# Mutating a nanobody against a DUF1801 domain

The target was a DUF1801 domain-containing protein from an Acidimicrobiia bacterium.

Target sequence: MTNNELIAELFDEHDPHVAGLARQVRNLMRDILPGCEERVYRGWHGIGYVHPDLGYLGGIFPRSDVVKLGFEHGEKLHDLHGRLERPGTRVAYMNFYSASDIDQDLIESFLAQLGAI

Starting nanobody, numbered sequentially rather than by an antibody scheme: QVQLQESGGGLVQAGGSLRLSCAASGRRLVYFNMGWYRQAPGKERELVATILLDGSTNYADSVRGRFTIARDNAKNTVYLQMNSLNPEDTAVYYCNAERFDIRIVKTVDYWGQGTQVTVSS

The two are predicted to dock like this:
Amino acid sequence: MTNNELIAELFDEHDPHVAGLARQVRNLMRDILPGCEERVYRGWHGIGYVHPDLGYLGGIFPRSDVVKLGFEHGEKLHDLHGRLERPGTRVAYMNFYSASDIDQDLIESFLAQLGAI
Amino acid sequence: QVQLQESGGGLVQAGGSLRLSCAASGRRLVYFNMGWYRQAPGKERELVATILLDGSTNYADSVRGRFTIARDNAKNTVYLQMNSLNPEDTAVYYCNAERFDIRIVKTVDYWGQGTQVTVSS
Repeated sequence: MTNNELIAELFDEHDPHVAGLARQVRNLMRDILPGCEERVYRGWHGIGYVHPDLGYLGGIFPRSDVVKLGFEHGEKLHDLHGRLERPGTRVAYMNFYSASDIDQDLIESFLAQLGAI
Repeated sequence: QVQLQESGGGLVQAGGSLRLSCAASGRRLVYFNMGWYRQAPGKERELVATILLDGSTNYADSVRGRFTIARDNAKNTVYLQMNSLNPEDTAVYYCNAERFDIRIVKTVDYWGQGTQVTVSS
């Protein structure tokens, strides 16, 4: 089973709306991070992005009614618009309930900030 | 990927004021560190003012108290208000946008074409 098939299987365990939303976020992440490895994390029920030079950057974690995009070192991110959920750890999450929540420029800004640490 | 266009330059008498504008297309400027630089004939390009991602500003000593950098996110534009101009402010003024590019693991700069400011005595 290919990595793409494993990811598709993972996303399809969710409601079709969430699965579709997770695919949209994944397409965007692949476009922004073409050199990163996508790893399936069955225990965390998501996929992660590992940059060959920068290491683990974060991941996509579909849930029952939301897709979470996690950013490693989230405590160091400047969040001008208040879009990050910060659960008291180093990881921070953007939450997507619909396609209109997917802000490409903001995602790119957070990834650029991570790279600059 | 971002294109910057300066405007608002021109000829002004000493003691006068000008407001430079830097309009961007392609990307939202709110996610960049922005700056104004200037270059007089025969001199190196020098920093004039910056406004960082977090909104903090910095100014060259030669312009502090006279120049103000500001960002208008709705218009995707950065301004340089220049007051109490003197002939030593005569230069081409350049807008700069700066951000880390994760694809090449480097900070990259985008520059405008420049706008001439000439201050006569």

All structures and binding outcomes here were computed, and none was measured.

Candidate 1. Arg27 to Lys in CDR1 with Arg99 to Tyr in CDR3 was predicted to be unfavorable for binding. In the template, which was the starting design, Arg27 formed salt bridges with target Asp105 and Glu108, while Arg99 paired with the same glutamate and touched target Ala112. The candidate had no reliable placement. Lysine keeps a positive charge but tyrosine does not, so weaker attraction to this acidic helix may have contributed.

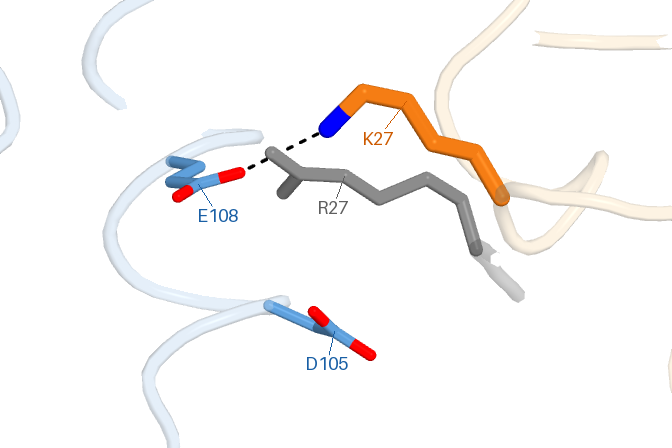
Arg27 to Lys near target Asp105 and Glu108, with the old side chain gray, the new one orange and target residues blue. Dashes in these pictures mark polar contacts in a single prediction; the description keeps to bonds found in a majority of the models.

Candidate 2. The variant combining Tyr31 to Leu in CDR1 with Arg99 to Leu and Phe100 to Gly in CDR3 was a worse predicted binder than the template. Tyr31 had hydrogen-bonded to target His81 and lain against Asp105, Leu106 and Ser109, while Phe100 covered target Ala112, Gly115 and Ala116. Two rings and a charge vanished together, so the loss could not be assigned to one mutation.

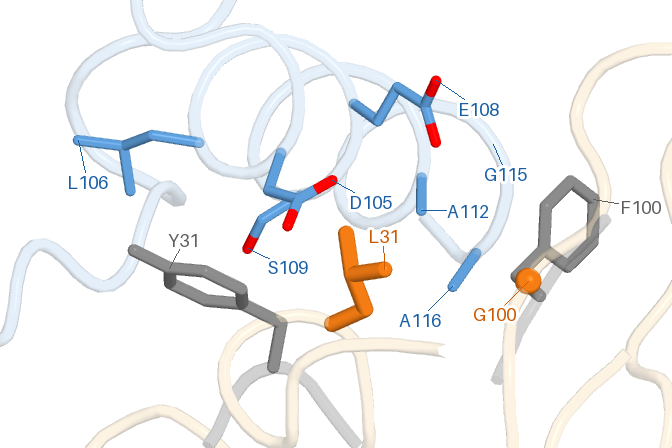
Tyr31 to Leu and Phe100 to Gly beside target Asp105, Leu106, Ser109, Ala112, Gly115 and Ala116.

Candidate 3. Modeling suggested that, upon mutation of Phe100 to Leu, the binder lost affinity. No dependable complex emerged. Alanine and glycine leave a shallow surface on the target helix, which a broad, flat ring probably covered better than branched leucine could.

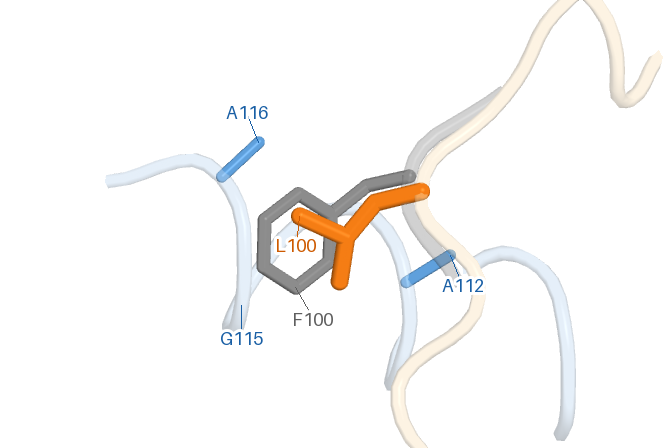
Phe100 to Leu beside target Ala112, Gly115 and Ala116.

Candidate 4. In the model, Leu53 to Val in CDR2 appeared to leave the nanobody worse at binding. Leucine had rested against target Gln113, and the variant's position was uncertain. Shorter valine may have missed that contact, with nothing in this template to compensate.

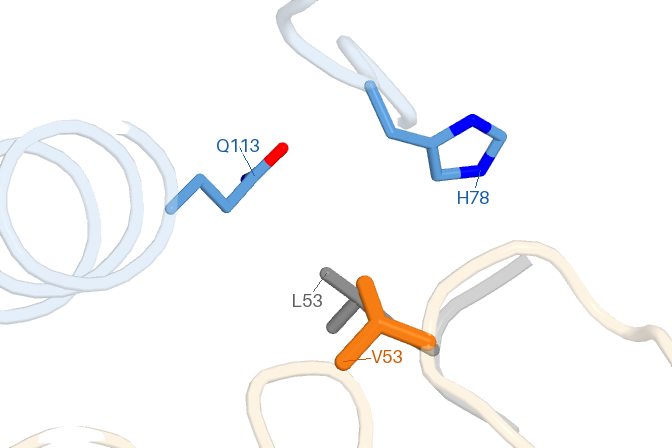
Leu53 to Val near target His78 and Gln113.

Candidate 5. After Tyr31 to Pro, Leu53 to Phe and Asp54 to Thr, the binder was expected to hold the target more loosely than the template did. The original residues had met target His81, Gln113 and His78, respectively, and no convincing arrangement replaced those contacts. Proline removes the ring and restricts the backbone, but either CDR2 mutation could also have mattered.

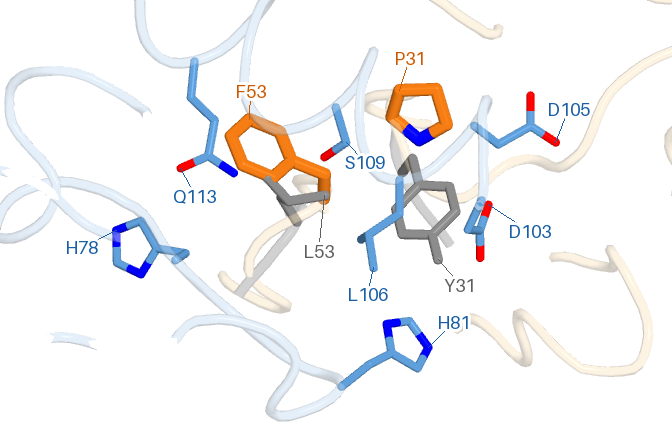
Tyr31 to Pro and Leu53 to Phe near target His78, His81, Leu106 and Gln113.

Candidate 6. The computed effect of Phe100 to Leu, Ile102 to Val and Arg103 to Gln, all in CDR3, was to weaken binding. Ile102 had nestled among target Leu33, Leu54 and Leu111, and Arg103 had hydrogen-bonded to the backbone of target Asp31. Valine offers less hydrophobic surface and glutamine no charge. However, Phe100 to Leu had been unfavorable alone, so their cost remained unknown.

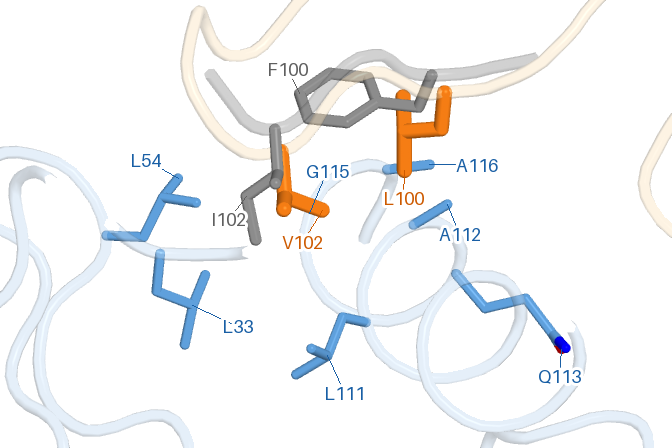
Ile102 to Val and Phe100 to Leu, overlaid on the earlier design's pose, near target Leu33, Leu54, Leu111 and Ala112.

Candidate 7. Tyr31 to Trp with Phe100 to Tyr was unfavorable for predicted binding. Both positions stayed aromatic, yet the candidate could not be placed with confidence. Tryptophan might have crowded the site by target His81, or the added hydroxyl might have suited the nonpolar surface around target Ala112 poorly.

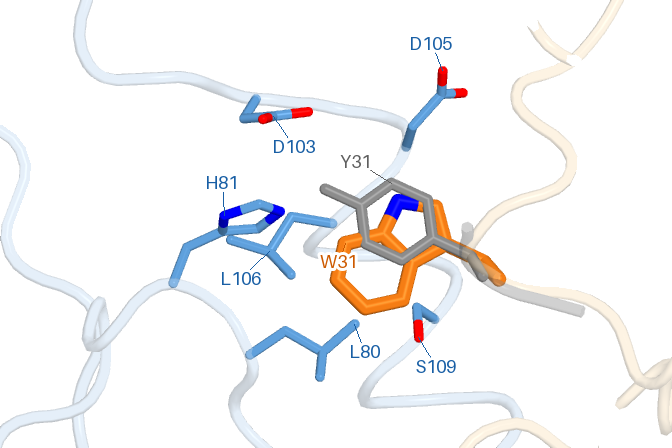
Tyr31 to Trp near target Leu80, His81, Asp105, Leu106 and Ser109.

Candidate 8. The Asp109 to Asn variant, altered in CDR3, was a better predicted binder and became the template. Neither side chain touched the target consistently, although binder Val30 gained contact with target Leu80. Removing a negative charge may have eased the approach to an acidic surface, but local contacts did not explain the gain.

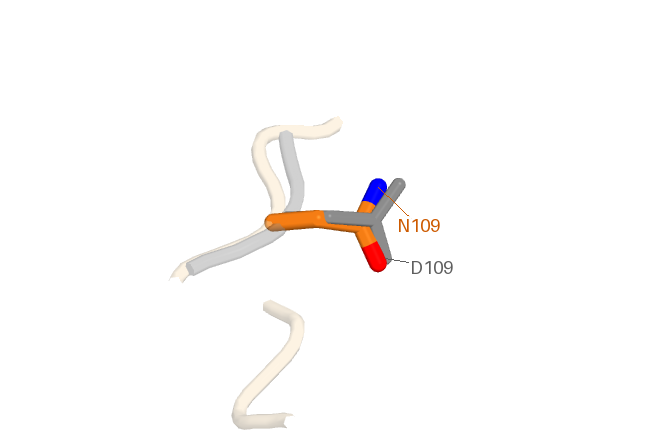
Asp109 to Asn, with no target residue close enough to draw.

Candidate 9. Modeling indicated that, with Tyr31 to Ala, the binder lost affinity. No trustworthy complex formed. This single mutation suggested that the template depended on tyrosine's ring, its hydrogen bond to target His81, or both.

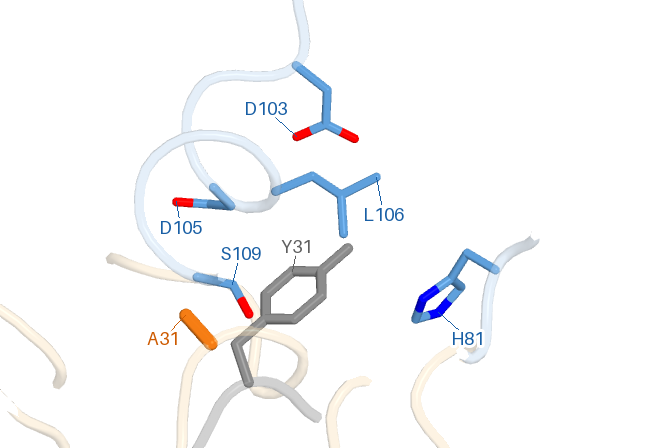
Tyr31 to Ala near target His81, Asp105, Leu106 and Ser109.

Candidate 10. Arg28 to Phe with Tyr31 to Asn, both in CDR1, left the modeled nanobody worse at binding. Arg28 had formed salt bridges with target Asp103 and Asp105, and the new contacts could not be established. Every candidate lacking Tyr31 had fared worse, so this result said little about phenylalanine at position 28.

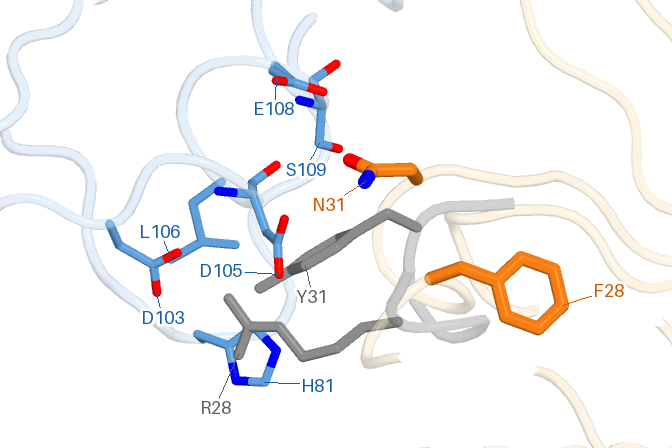
Tyr31 to Asn and Arg28 to Phe near target His81, Asp103, Asp105 and Leu106.

Candidate 11. After Leu53 to Ile and Arg99 to Gly, the binder was predicted to hold on far more loosely than the template. Its orientation was unresolved. Isoleucine changed the shape presented to target Gln113, while glycine removed the charge that paired with target Glu108 and may have made CDR3 more flexible.

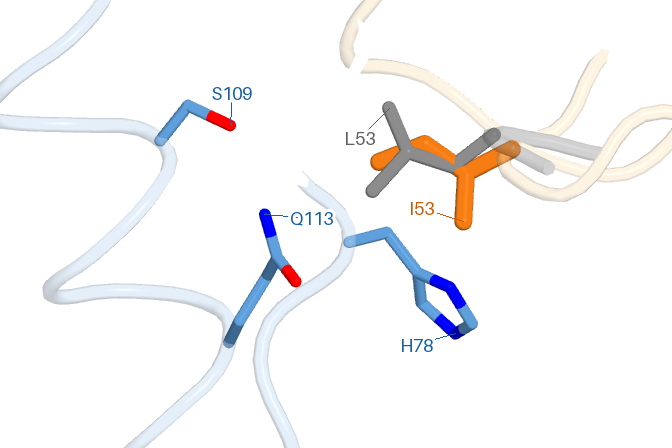
Leu53 to Ile near target His78, Ser109 and Gln113.

Candidate 12. The expected effect of Leu53 to Arg, Ile102 to Lys and Arg103 to Ala was to weaken binding greatly. In this template, Arg103 lay against target Ile32 and paired with Glu108, a reach that alanine lacks. Lysine at 102 also put a charge where isoleucine had met the target's leucines. Either could have been costly, though no reliable structure was available to tell.

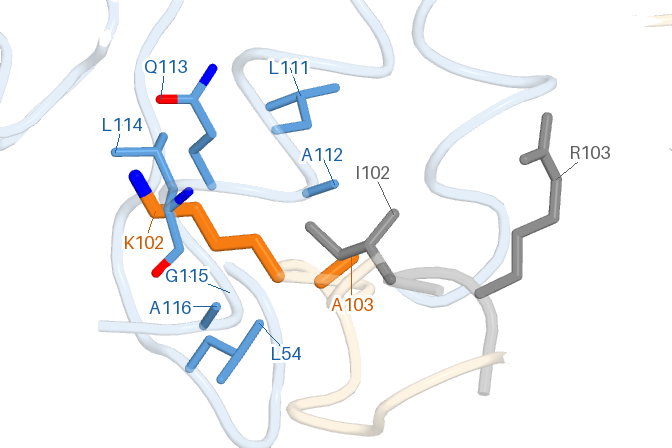
Ile102 to Lys and Arg103 to Ala, overlaid on the earlier design's pose, near target Leu54, Leu111 and Ala112.

Candidate 13. Arg28 to Phe with Arg103 to Lys was favorable for predicted binding, and both entered the template. Phe28 exchanged the arginine's salt bridges for packing against target His81, Asp105 and Leu106. Lys103 paired with target Asp31 instead of Glu108 and touched Ile32 and Pro34. Binder Arg27 and Arg99 also released target Glu108, with Arg27 gaining target Asp103, while Tyr31 gained a hydrogen bond to the backbone of target Leu80. Better packing may have outweighed the lost ion pairs, but neither mutation was tested alone.

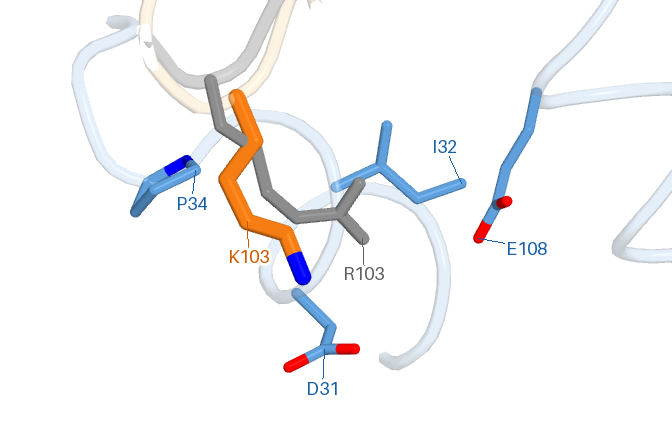
Arg103 to Lys near target Asp31, Ile32, Pro34 and Glu108.

Candidate 14. The variant with Phe32 to Gln in CDR1, plus Leu52 to Asn and Leu53 to Val in CDR2, was a better modeled binder and replaced the template. Gln32 reached target Ala116, whereas phenylalanine had made no lasting contact, and position 52 remained outside the interface. Val53 kept a contact with target His78 but gave up Gln113, which binder Val30 now met. Phe28 gained a backbone hydrogen bond with target Ser109, and Tyr31 lost its hydrogen bonds. Since Leu53 to Val alone had been unfavorable, its effect probably depended on the surrounding residues.

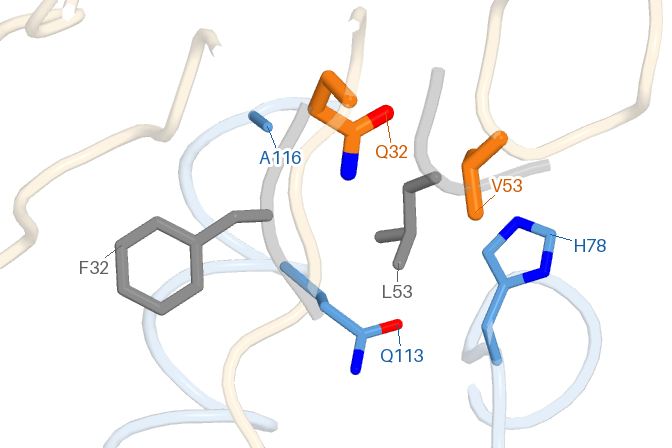
Leu53 to Val and Phe32 to Gln near target His78, Gln113 and Ala116.

Candidate 15. Modeling suggested that, with Glu98 to Gln and Lys103 to Arg in CDR3, the binder gained affinity, and both mutations were kept. Position 98 made no persistent contact before or after, but shed a negative charge. The restored arginine bridged target Asp31 and Glu108 and hydrogen-bonded to the Asp31 backbone, plausibly because its guanidinium group can serve more partners than lysine's amine. Binder Ile102 added packing against target Glu108 and Ala112, although binder Asp101 now lay near that like-charged glutamate. The two mutations shared the credit.

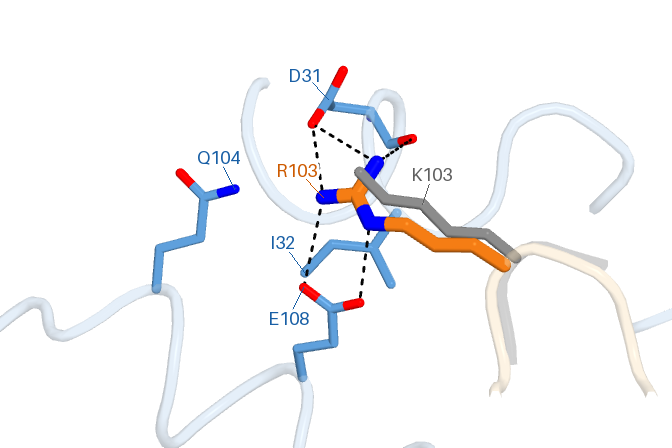
Lys103 to Arg near target Asp31, Ile32, Gln104 and Glu108.

Candidate 16. In the model, Phe28 to Tyr, Val53 to Gln and Arg103 to Glu left the nanobody far worse at binding. No credible complex was found. Placing glutamate between target Asp31 and Glu108 would turn attraction into repulsion, a likely cause, though the more polar residues facing target Leu106 and His78 could have contributed.

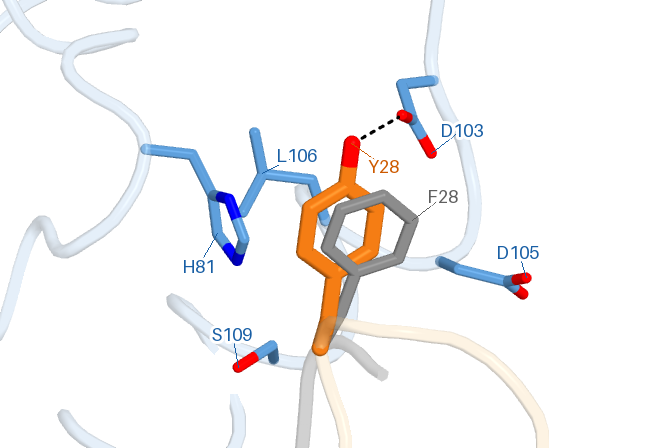
Phe28 to Tyr near target His81, Asp103, Asp105, Leu106 and Ser109.

Candidate 15 was the best overall, with a confidently modeled interface and far better predicted binding than the start. It carried Phe28, Gln32, Asn52, Val53, Gln98 and Asn109, with Arg103 restored.

Final sequence: QVQLQESGGGLVQAGGSLRLSCAASGRFLVYQNMGWYRQAPGKERELVATINVDGSTNYADSVRGRFTIARDNAKNTVYLQMNSLNPEDTAVYYCNAQRFDIRIVKTVNYWGQGTQVTVSS

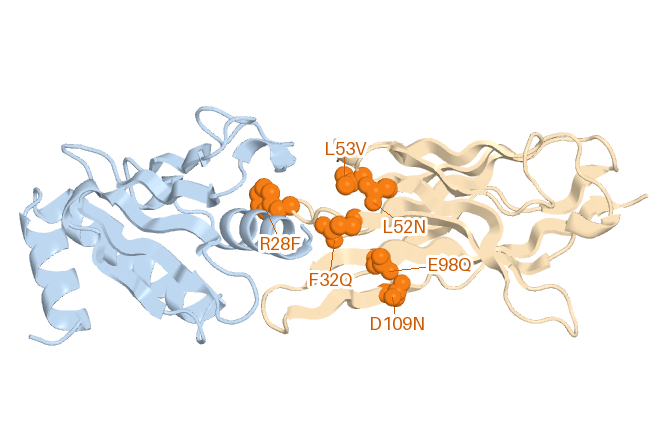
The final complex, with the target pale blue, the binder pale orange and side chains that differ from the start as orange spheres.

The predictions favored hydrophobic packing flanked by a well-placed positive charge. In CDR3, this meant a flat ring at 100 over target Ala112, Gly115 and Ala116, an aliphatic residue at 102 against target Leu33 and Leu111, and arginine at 103 between target Asp31 and Glu108. In CDR1, it meant phenylalanine at 28 against target His81 and Leu106. Binder Val30, Gln32 and Val53 added contacts with target Gln113, Ala116 and His78, respectively.

The predictions also leaned toward neutral amides over acids at binder positions 98 and 109. They disfavored shrinking Phe100 and, on evidence from combined mutations, putting a charge at 102 or an acid at 103. Every candidate that replaced Tyr31 or Arg99 fared worse, so both appeared worth keeping, even though neither was among the final interface contacts.